Student: The target is a protein-tyrosine-phosphatase from Gammaproteobacteria: MPSGGHGGRVRNTVSRVFNHILVVCTGNICRSPMAEALLRARLGRRVRQVASAGTGALVGFPADPLAVEVAAEHGLDLSAHRARQVALPLLSSADLILTLDQSHSDWLNRHYPQLRGRVHKLLRWCGNADVQDPYQRPRAAFVQAFTDIEAGVEDWLQRL

The starting minibinder is: MTEAERQERIVREYFASHPLEELEITKLAYESALADETLDPHFRPIQERAFAAFLEVLERKRAA

Computed backbone of the complex, before any changes:
């Protein structure tokens, strides 16, 4: 438990970014694993934990092979990823919950209304757009999803 | 091997080393996902097969 003693100098109010970020999509095999890996890489020591989960996750499954391939081209290793289901303990530990599209935000607001203030779309600062679901779509859809994710992550880095 | 068999093997191998306590929690996650009527219909049959394979692992751990 933190105790007083340093006055909050490092990372004043914005130091909330150094705790826990949870990224949420549907299956937790395509969009959120890529976003999780990118956020972790870009934030480094600025965050204690980045994780991801799904609203209807393919529990135990690795990331989609195309997500792995596209992420690897950007230096991100998804090989250890295993899909996990959104659950209250995971949600409760997160200071910030980032969703890939509006349906994920709606799902969370319906099932966990007490967490509404923590839930924001990844593309909140990019017109509040959705990252399209590339599941079972060609590689180009995964490239587009990664591009959109990268834009959203960059905007959040400016505000975290 | 078929895609279904591959999916089942992924689940069995991943959870085989998990302690019983964690498997009991995971069972609840599967049930929650499958009970949601808004679950992506492409995922539902995959989740059902994965859950069946998971239950085999869980049962083996309970019997040990």
């Amino acid at each position: 438990m933190p105790s007083g003693g340093h006055g909050g100098r490092v990372r004043n109010t914005v130091s909330r970014v150094f705790n826990h970020i949870l990224v949420v999509c549907t299956g937790n095999i395509c969009r959120s694993p890529m976003a999780e890996a990118l956020l972790r890489a870009r934030l480094g020591r600025r965050v204690r934990q980045v994780a991801s989960a799904g609203t209807g996750a393919l529990v135990g499954f690795p990331a989609d092979p195309l997500a792995v391939e596209v992420a690897a081209e950007h230096g991100l290793d998804l090989s250890a990823h295993r899909a996990r289901q959104v659950a209250l303990p995971l949600l409760s530990s997160a200071d910030l919950i980032l969703t890939l599209d509006q349906s994920h935000s709606d799902w969370l607001n319906r099932h966990y209304p007490q967490l509404r203030g923590r839930v924001h779309k990844l593309l909140r600062w990019c017109g509040n757009a959705d990252v399209q679901d590339p599941y079972q779509r060609p590689r180009a859809a995964f490239v587009q999803a990664f591009t959109d994710i990268e834009a959203g992550v960059e905007d959040w880095l400016q505000r975290l | 091997m078929t895609e279904a068999e591959r999916q089942e093997r992924i689940v069995r191998e991943y959870f085989a080393s998990h302690p019983l306590e964690e498997l009991e929690i995971t069972k609840l996650a599967y049930e929650s996902a499958l009970a949601d009527e808004t679950l992506d219909p492409h995922f539902r049959p995959i989740q059902e097969r994965a859950f069946a394979a998971f239950l085999e692992v869980l049962e083996r751990k309970r019997a040990a």

Tutor: All the structures and binding effects we discuss come from a predictive model, not from laboratory measurements.

Student: The first trial is A29->E, in the binder's second helix, where alanine rests against target Q85. What happens?

Tutor: It is predicted to improve binding and becomes the current lead. Glutamate keeps that contact, reaches target V59 and hydrogen-bonds to the backbone of Q85. Its extra length and polar tip probably suit this loop surface.

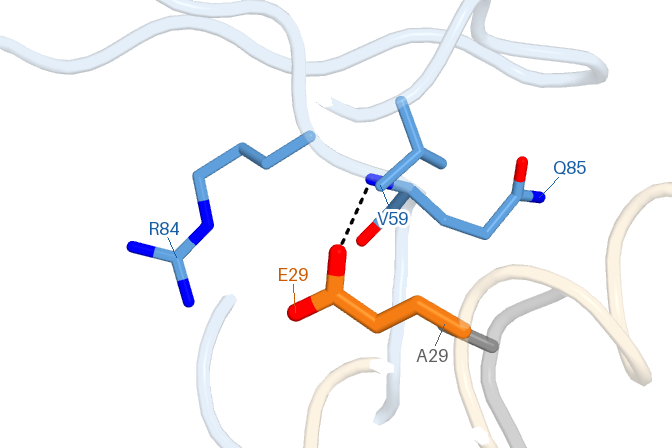
A29->E near target V59, R84 and Q85, with the old side chain gray, the new one orange and target residues blue. The close-ups each come from a single predicted structure, whose polar contacts are dashed; only those that persist from model to model count as bonds in the text.

Student: One turn along, A33 only grazes target G56, A57 and Q85. What about A33->V?

Tutor: This design is predicted to bind more tightly, so valine stays. It sits firmly against G56 and Q85, plausibly filling space that alanine leaves empty. Elsewhere some packing is lost, but binder D40 also moves away from the like-charged target D133.

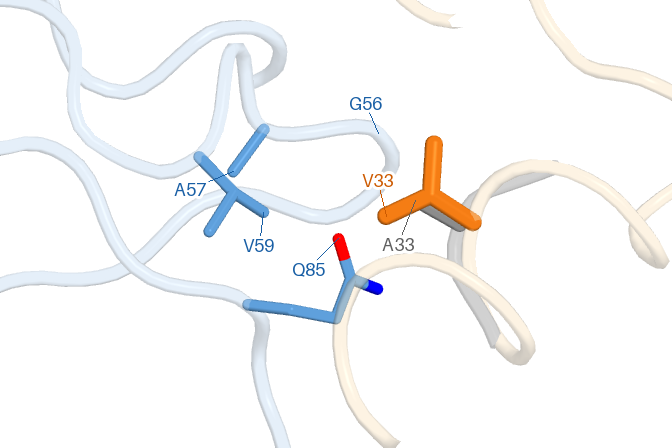
A33->V near target G56, A57, V59 and Q85.

Student: In the third helix, F43 lies against target L58 and Y135. How does F43->Y fare?

Tutor: Predicted binding is about the same, and the lead stands. Tyrosine adds contacts with target T26 and G27 and a hydrogen bond to D133. However, binder E29 and Y30 lose their hydrogen bonds to the target backbone, which may cancel the benefit.

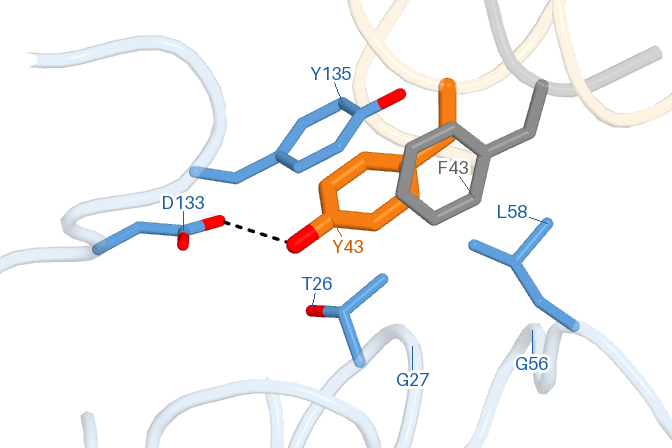
F43->Y near target T26, G27, G56, L58, D133 and Y135.

Student: And A16->S, in the first helix, where alanine has no consistent target contact?

Tutor: The model sees no real difference, so it is not kept. Serine makes no lasting contact either, presumably leaving its hydroxyl to water.

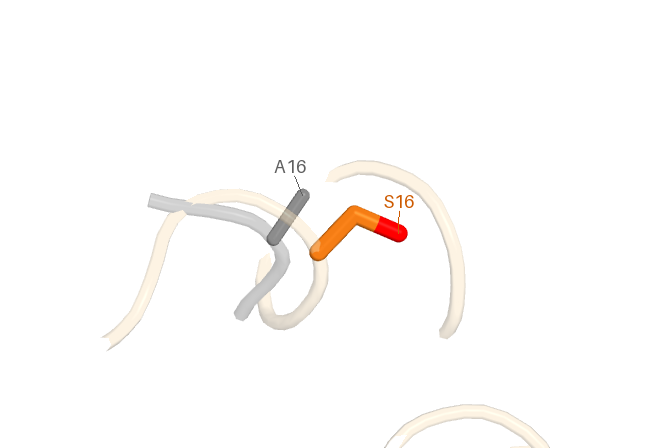
A16->S, with no target residue close enough to draw.

Student: Earlier in that helix, Q7 leans on target F61. What does Q7->F do?

Tutor: It brings a large predicted loss. Phenylalanine touches both F61 and P62, and binder E29 gains a salt bridge to target R84, so the contacts do not explain the decline. A rigid ring may fit here less easily than a flexible chain.

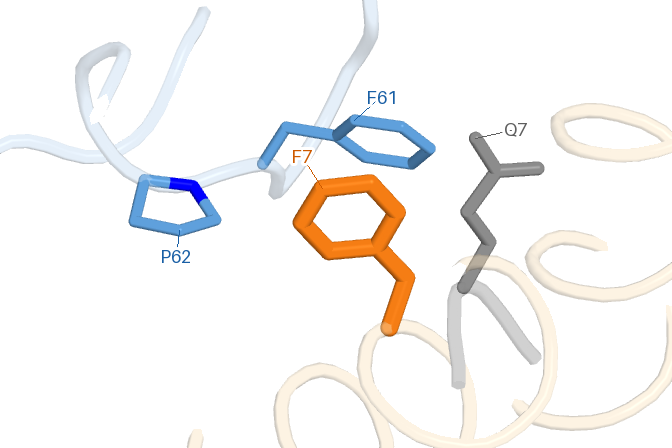
Q7->F near target F61 and P62.

Student: H42, in the third helix, contacts target Y135 and Q136 and hydrogen-bonds to the latter. What about H42->L?

Tutor: Predicted binding hardly moves, and histidine stays. Leucine cannot make the hydrogen bond and only brushes Q136, suggesting that those contacts contribute little in this design.

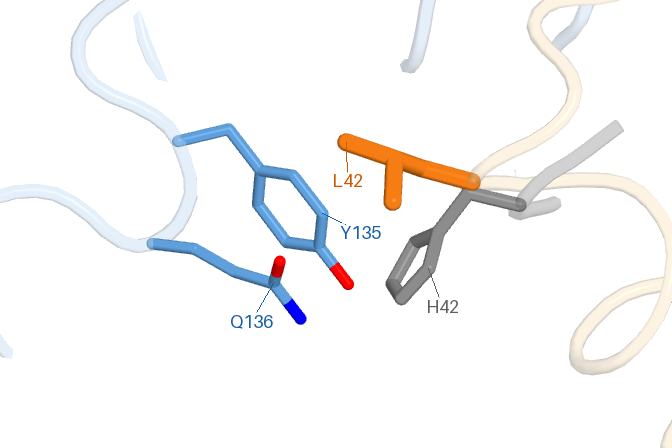
H42->L near target Y135 and Q136.

Student: Next is V33->R, replacing the valine against target G56 and Q85.

Tutor: It comes out level with the lead in the model, so we keep valine. Arginine retains both contacts and hydrogen-bonds to Q85 and the backbone of target A57, while binder E29 loses its hold on Q85. The two long side chains may compete for that spot.

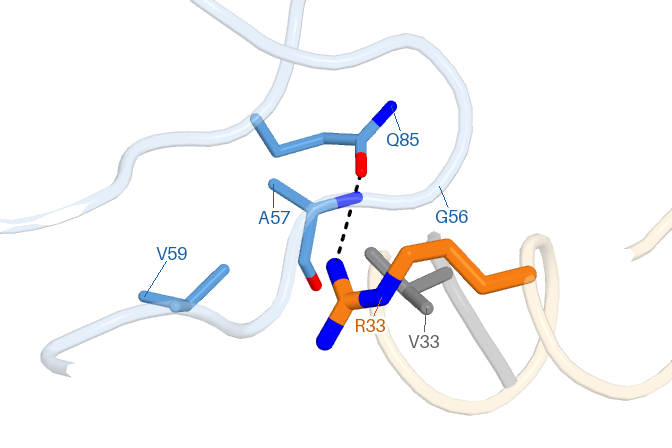
V33->R near target G56, A57, V59 and Q85.

Student: A50, in the third helix, sits against target F61. How does A50->E turn out?

Tutor: The variant is much less likely to bind, by the model, which cannot place it reliably on the target. There are no trustworthy new contacts to read, but a larger, charged group is probably hard to accommodate against that aromatic ring.

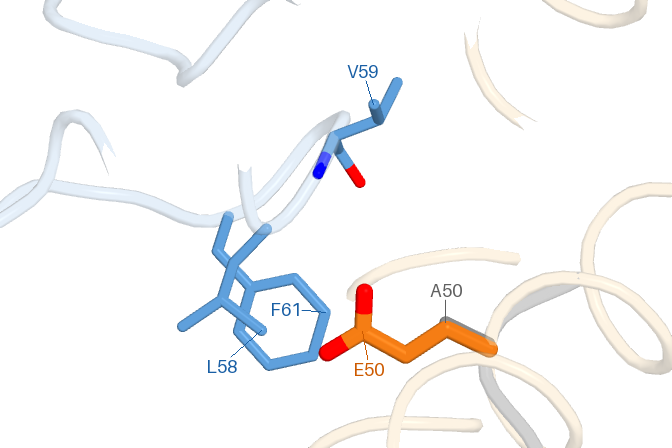
A50->E, with the variant laid onto the earlier design's pose, near target L58, V59 and F61.

Student: What about the reversal E29->A? Glutamate touches target V59 and Q85 and bonds to the Q85 backbone.

Tutor: Binding is predicted to be largely unaffected, and the lead keeps E29. Alanine makes only faint contact with either residue. Glutamate's earlier advantage may depend on context, perhaps mattering less once binder V33 also covers Q85.

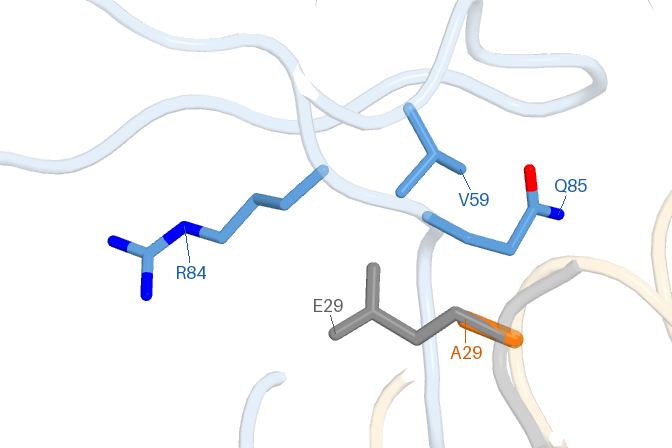
E29->A near target V59, R84 and Q85.

Student: Its neighbor Y30 packs against target V59 and hydrogen-bonds to its backbone. What follows from Y30->E?

Tutor: That is predicted to diminish binding. Glutamate scarcely reaches target A57 and V59, the hydrogen bond disappears, and binder E29 loses its backbone bond too. Tyrosine probably has the right shape to cover V59 while donating a hydrogen bond, which a carboxylate cannot do.

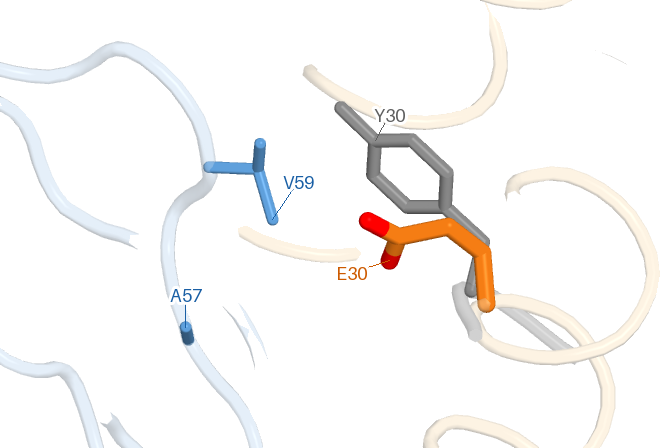
Y30->E, with the old binder laid onto the new pose, near target A57 and V59.

Student: Back at the glutamine touching target F61, what does Q7->R give?

Tutor: A predicted tie, so Q7 remains. Arginine keeps the F61 contact, while binder L39 gains packing against target G56 and H42 a hydrogen bond to target Y135. One flexible, polar side chain seems able to stand in for another here.

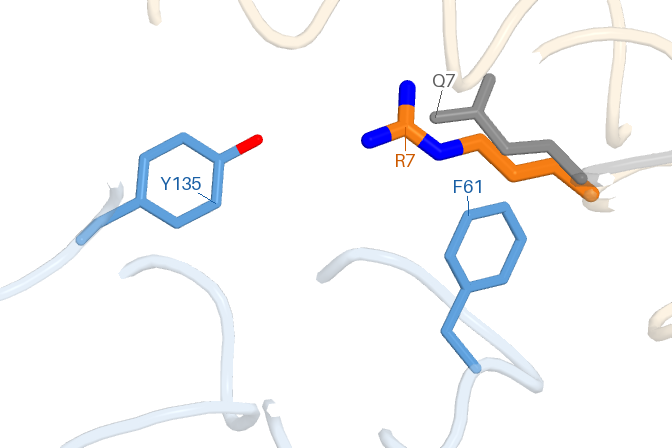
Q7->R near target F61 and Y135.

Student: P45, in the third helix, has no stable contact with the target. What about P45->E?

Tutor: This variant is more likely to bind, by the model, and becomes the current lead. Glutamate has no stable contact either, but binder L39 now meets target G56 and H42 hydrogen-bonds to target Y135. Those also appear with Q7->R, so they are hardly a full explanation. Proline lacks a backbone amide hydrogen, and replacing it may steady the helix.

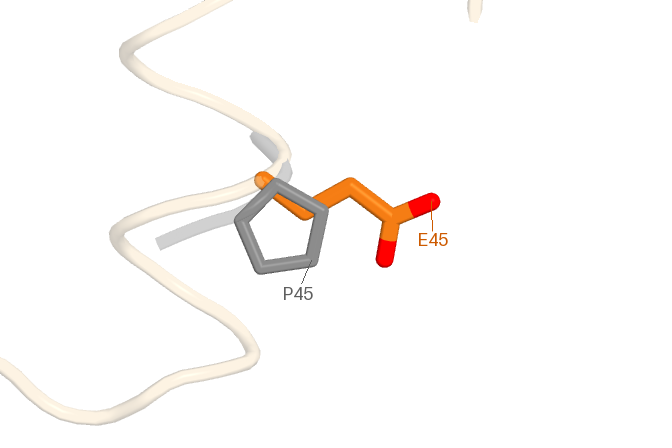
P45->E, with no target residue close enough to draw.

Student: F43 now touches target G27, L58 and Y135. How does F43->Y do on this lead?

Tutor: This time it is predicted to impair binding severely. Tyrosine again reaches target T26 and hydrogen-bonds to D133, while binder H42 loses its bond to Y135. The contacts do not account for so large a drop, but the hydroxyl brings no predicted benefit in either setting.

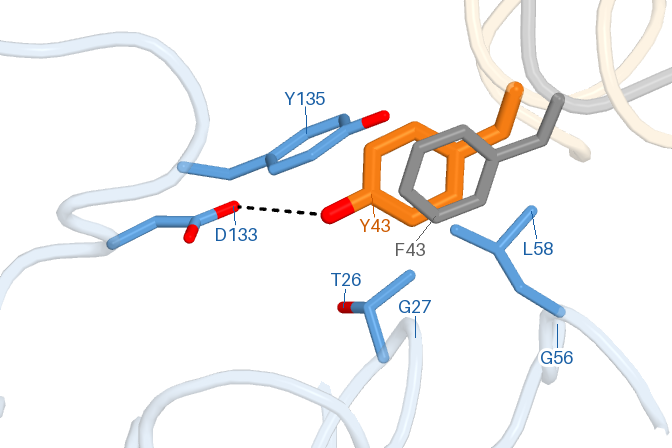
F43->Y near target T26, G27, G56, L58, D133 and Y135.

Student: In the first helix, Y14 lies against target G60 and R82. And Y14->V?

Tutor: It is predicted to bind far more weakly. Valine keeps R82 but no longer reaches G60. Glycine leaves the target's backbone exposed, and a broad ring probably covers it much better than a short, branched side chain.

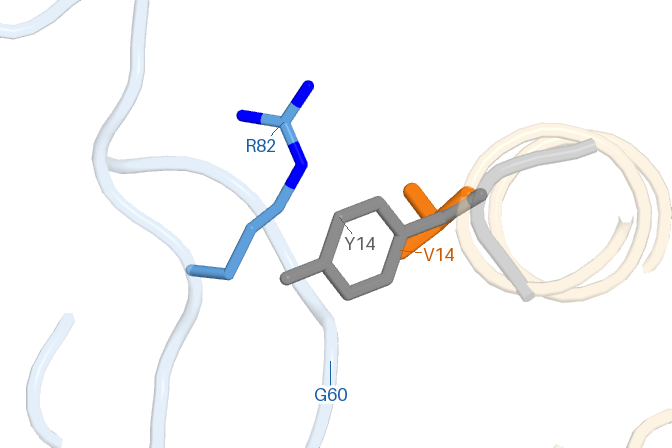
Y14->V near target G60 and R82.

Student: What about Y30->W, at the tyrosine that covers target V59 and bonds to its backbone?

Tutor: The predicted loss is large, and no dependable bound arrangement emerges. Tryptophan is bulkier and holds its hydrogen-bond donor elsewhere. Together with the glutamate result, this suggests a need for tyrosine's particular geometry.

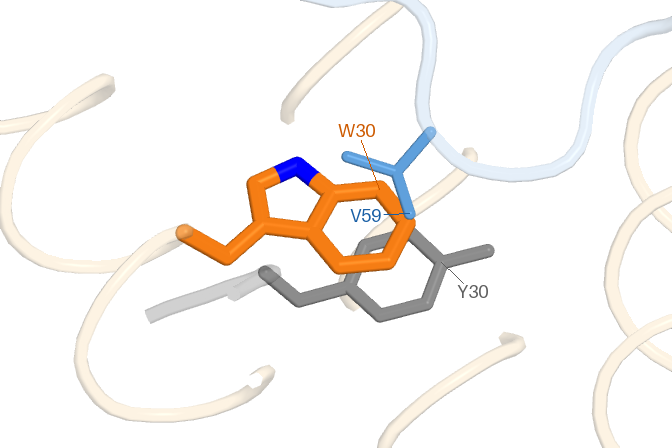
Y30->W near target V59.

Student: Then E29->I, where glutamate contacts target V59 and Q85, including the Q85 backbone?

Tutor: It is predicted to diminish binding sharply. Isoleucine keeps only the packing against Q85, and binder Y30 loses both its packing and its hydrogen bond at V59. Since alanine is tolerated in an earlier lead, the likelier problem is branched bulk disturbing Y30, rather than the missing glutamate.

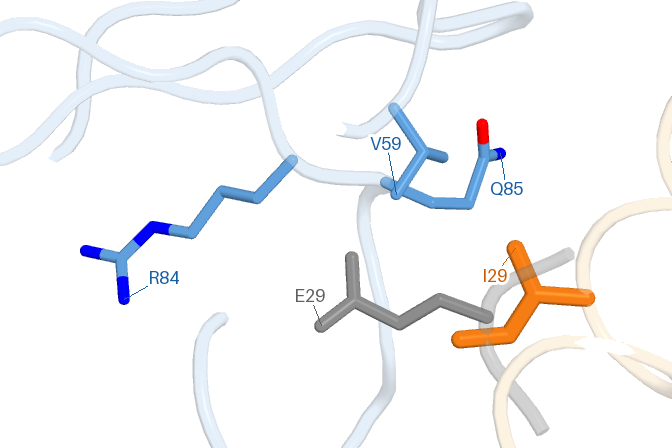
E29->I near target V59, R84 and Q85.

Student: How does Q7->Y fare, replacing the glutamine against target F61?

Tutor: It is far less likely to bind, by the model. Tyrosine still touches F61, so the contacts offer no clear cause. Both aromatic replacements do badly while arginine is tolerated, which points to a preference for flexibility.

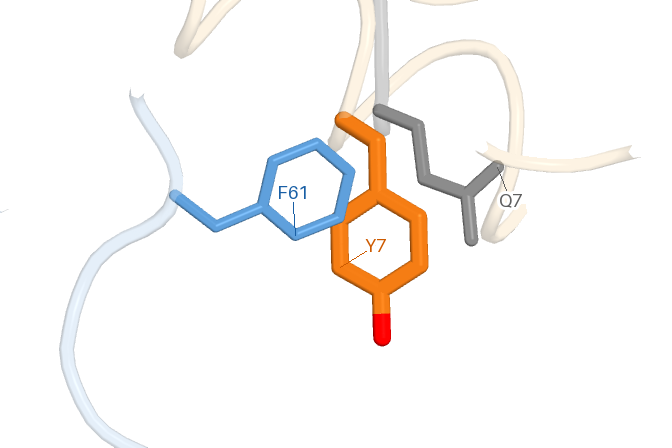
Q7->Y near target F61.

Student: Q47, in the third helix, packs against target L58 and hydrogen-bonds to the backbone of A57. What does Q47->S do?

Tutor: It is predicted to boost binding and is carried forward. Serine gives up the hydrogen bond and only skims A57 and L58. Meanwhile binder F43 gains contact with target T26, and binder I10 shifts from target F61 to P62. A smaller side chain may let the helices settle better, though the contacts do not establish that.

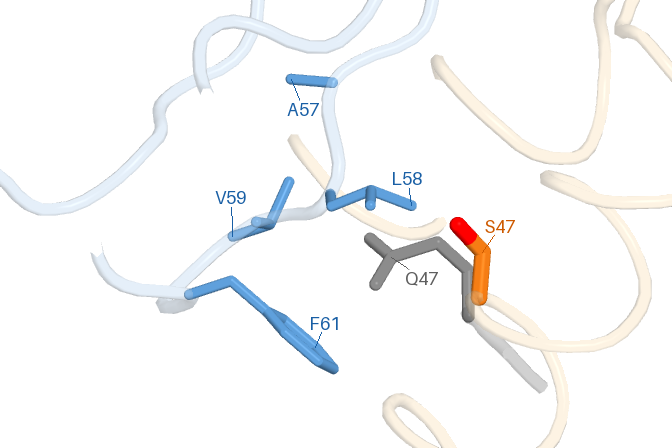
Q47->S near target A57, L58, V59 and F61.

Student: Which design is best overall?

Tutor: The one carrying A29->E/A33->V/P45->E/Q47->S. It shows a large predicted gain over the start, and its interface is modelled with confidence.

Its sequence is: MTEAERQERIVREYFASHPLEELEITKLEYESVLADETLDPHFREISERAFAAFLEVLERKRAA

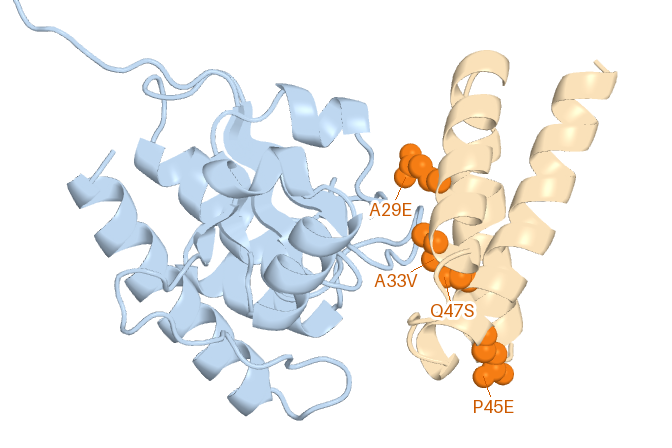
The whole final complex, with the target pale blue, the binder pale orange and side chains that differ from the start as orange spheres.

Student: So what does this target want from a binder?

Tutor: The predictions favor close coverage of the target loop from G56 to P62. Binder Y14 lies across G60 and R82, Y30 covers V59 and bonds to its backbone, and F43 meets T26, G27, L58 and Y135. Each does best as that aromatic residue among the options tried. Target F61 is surrounded by binder Q7, V11, I46 and A50, with a flexible, polar side chain favored at 7 and a small, nonpolar one at 50.

Near target Q85, the predictions favor valine or arginine at binder position 33 and glutamate at 29, although alanine can serve there alongside V33. They also prefer serine to glutamine at 47 and glutamate to proline at 45.

They argue against rings at 7, valine at 14, isoleucine at 29, glutamate or tryptophan at 30, tyrosine at 43 and glutamate at 50. Fit appears to matter more than an extra hydrogen bond, and a mutation's predicted effect can change with the design around it.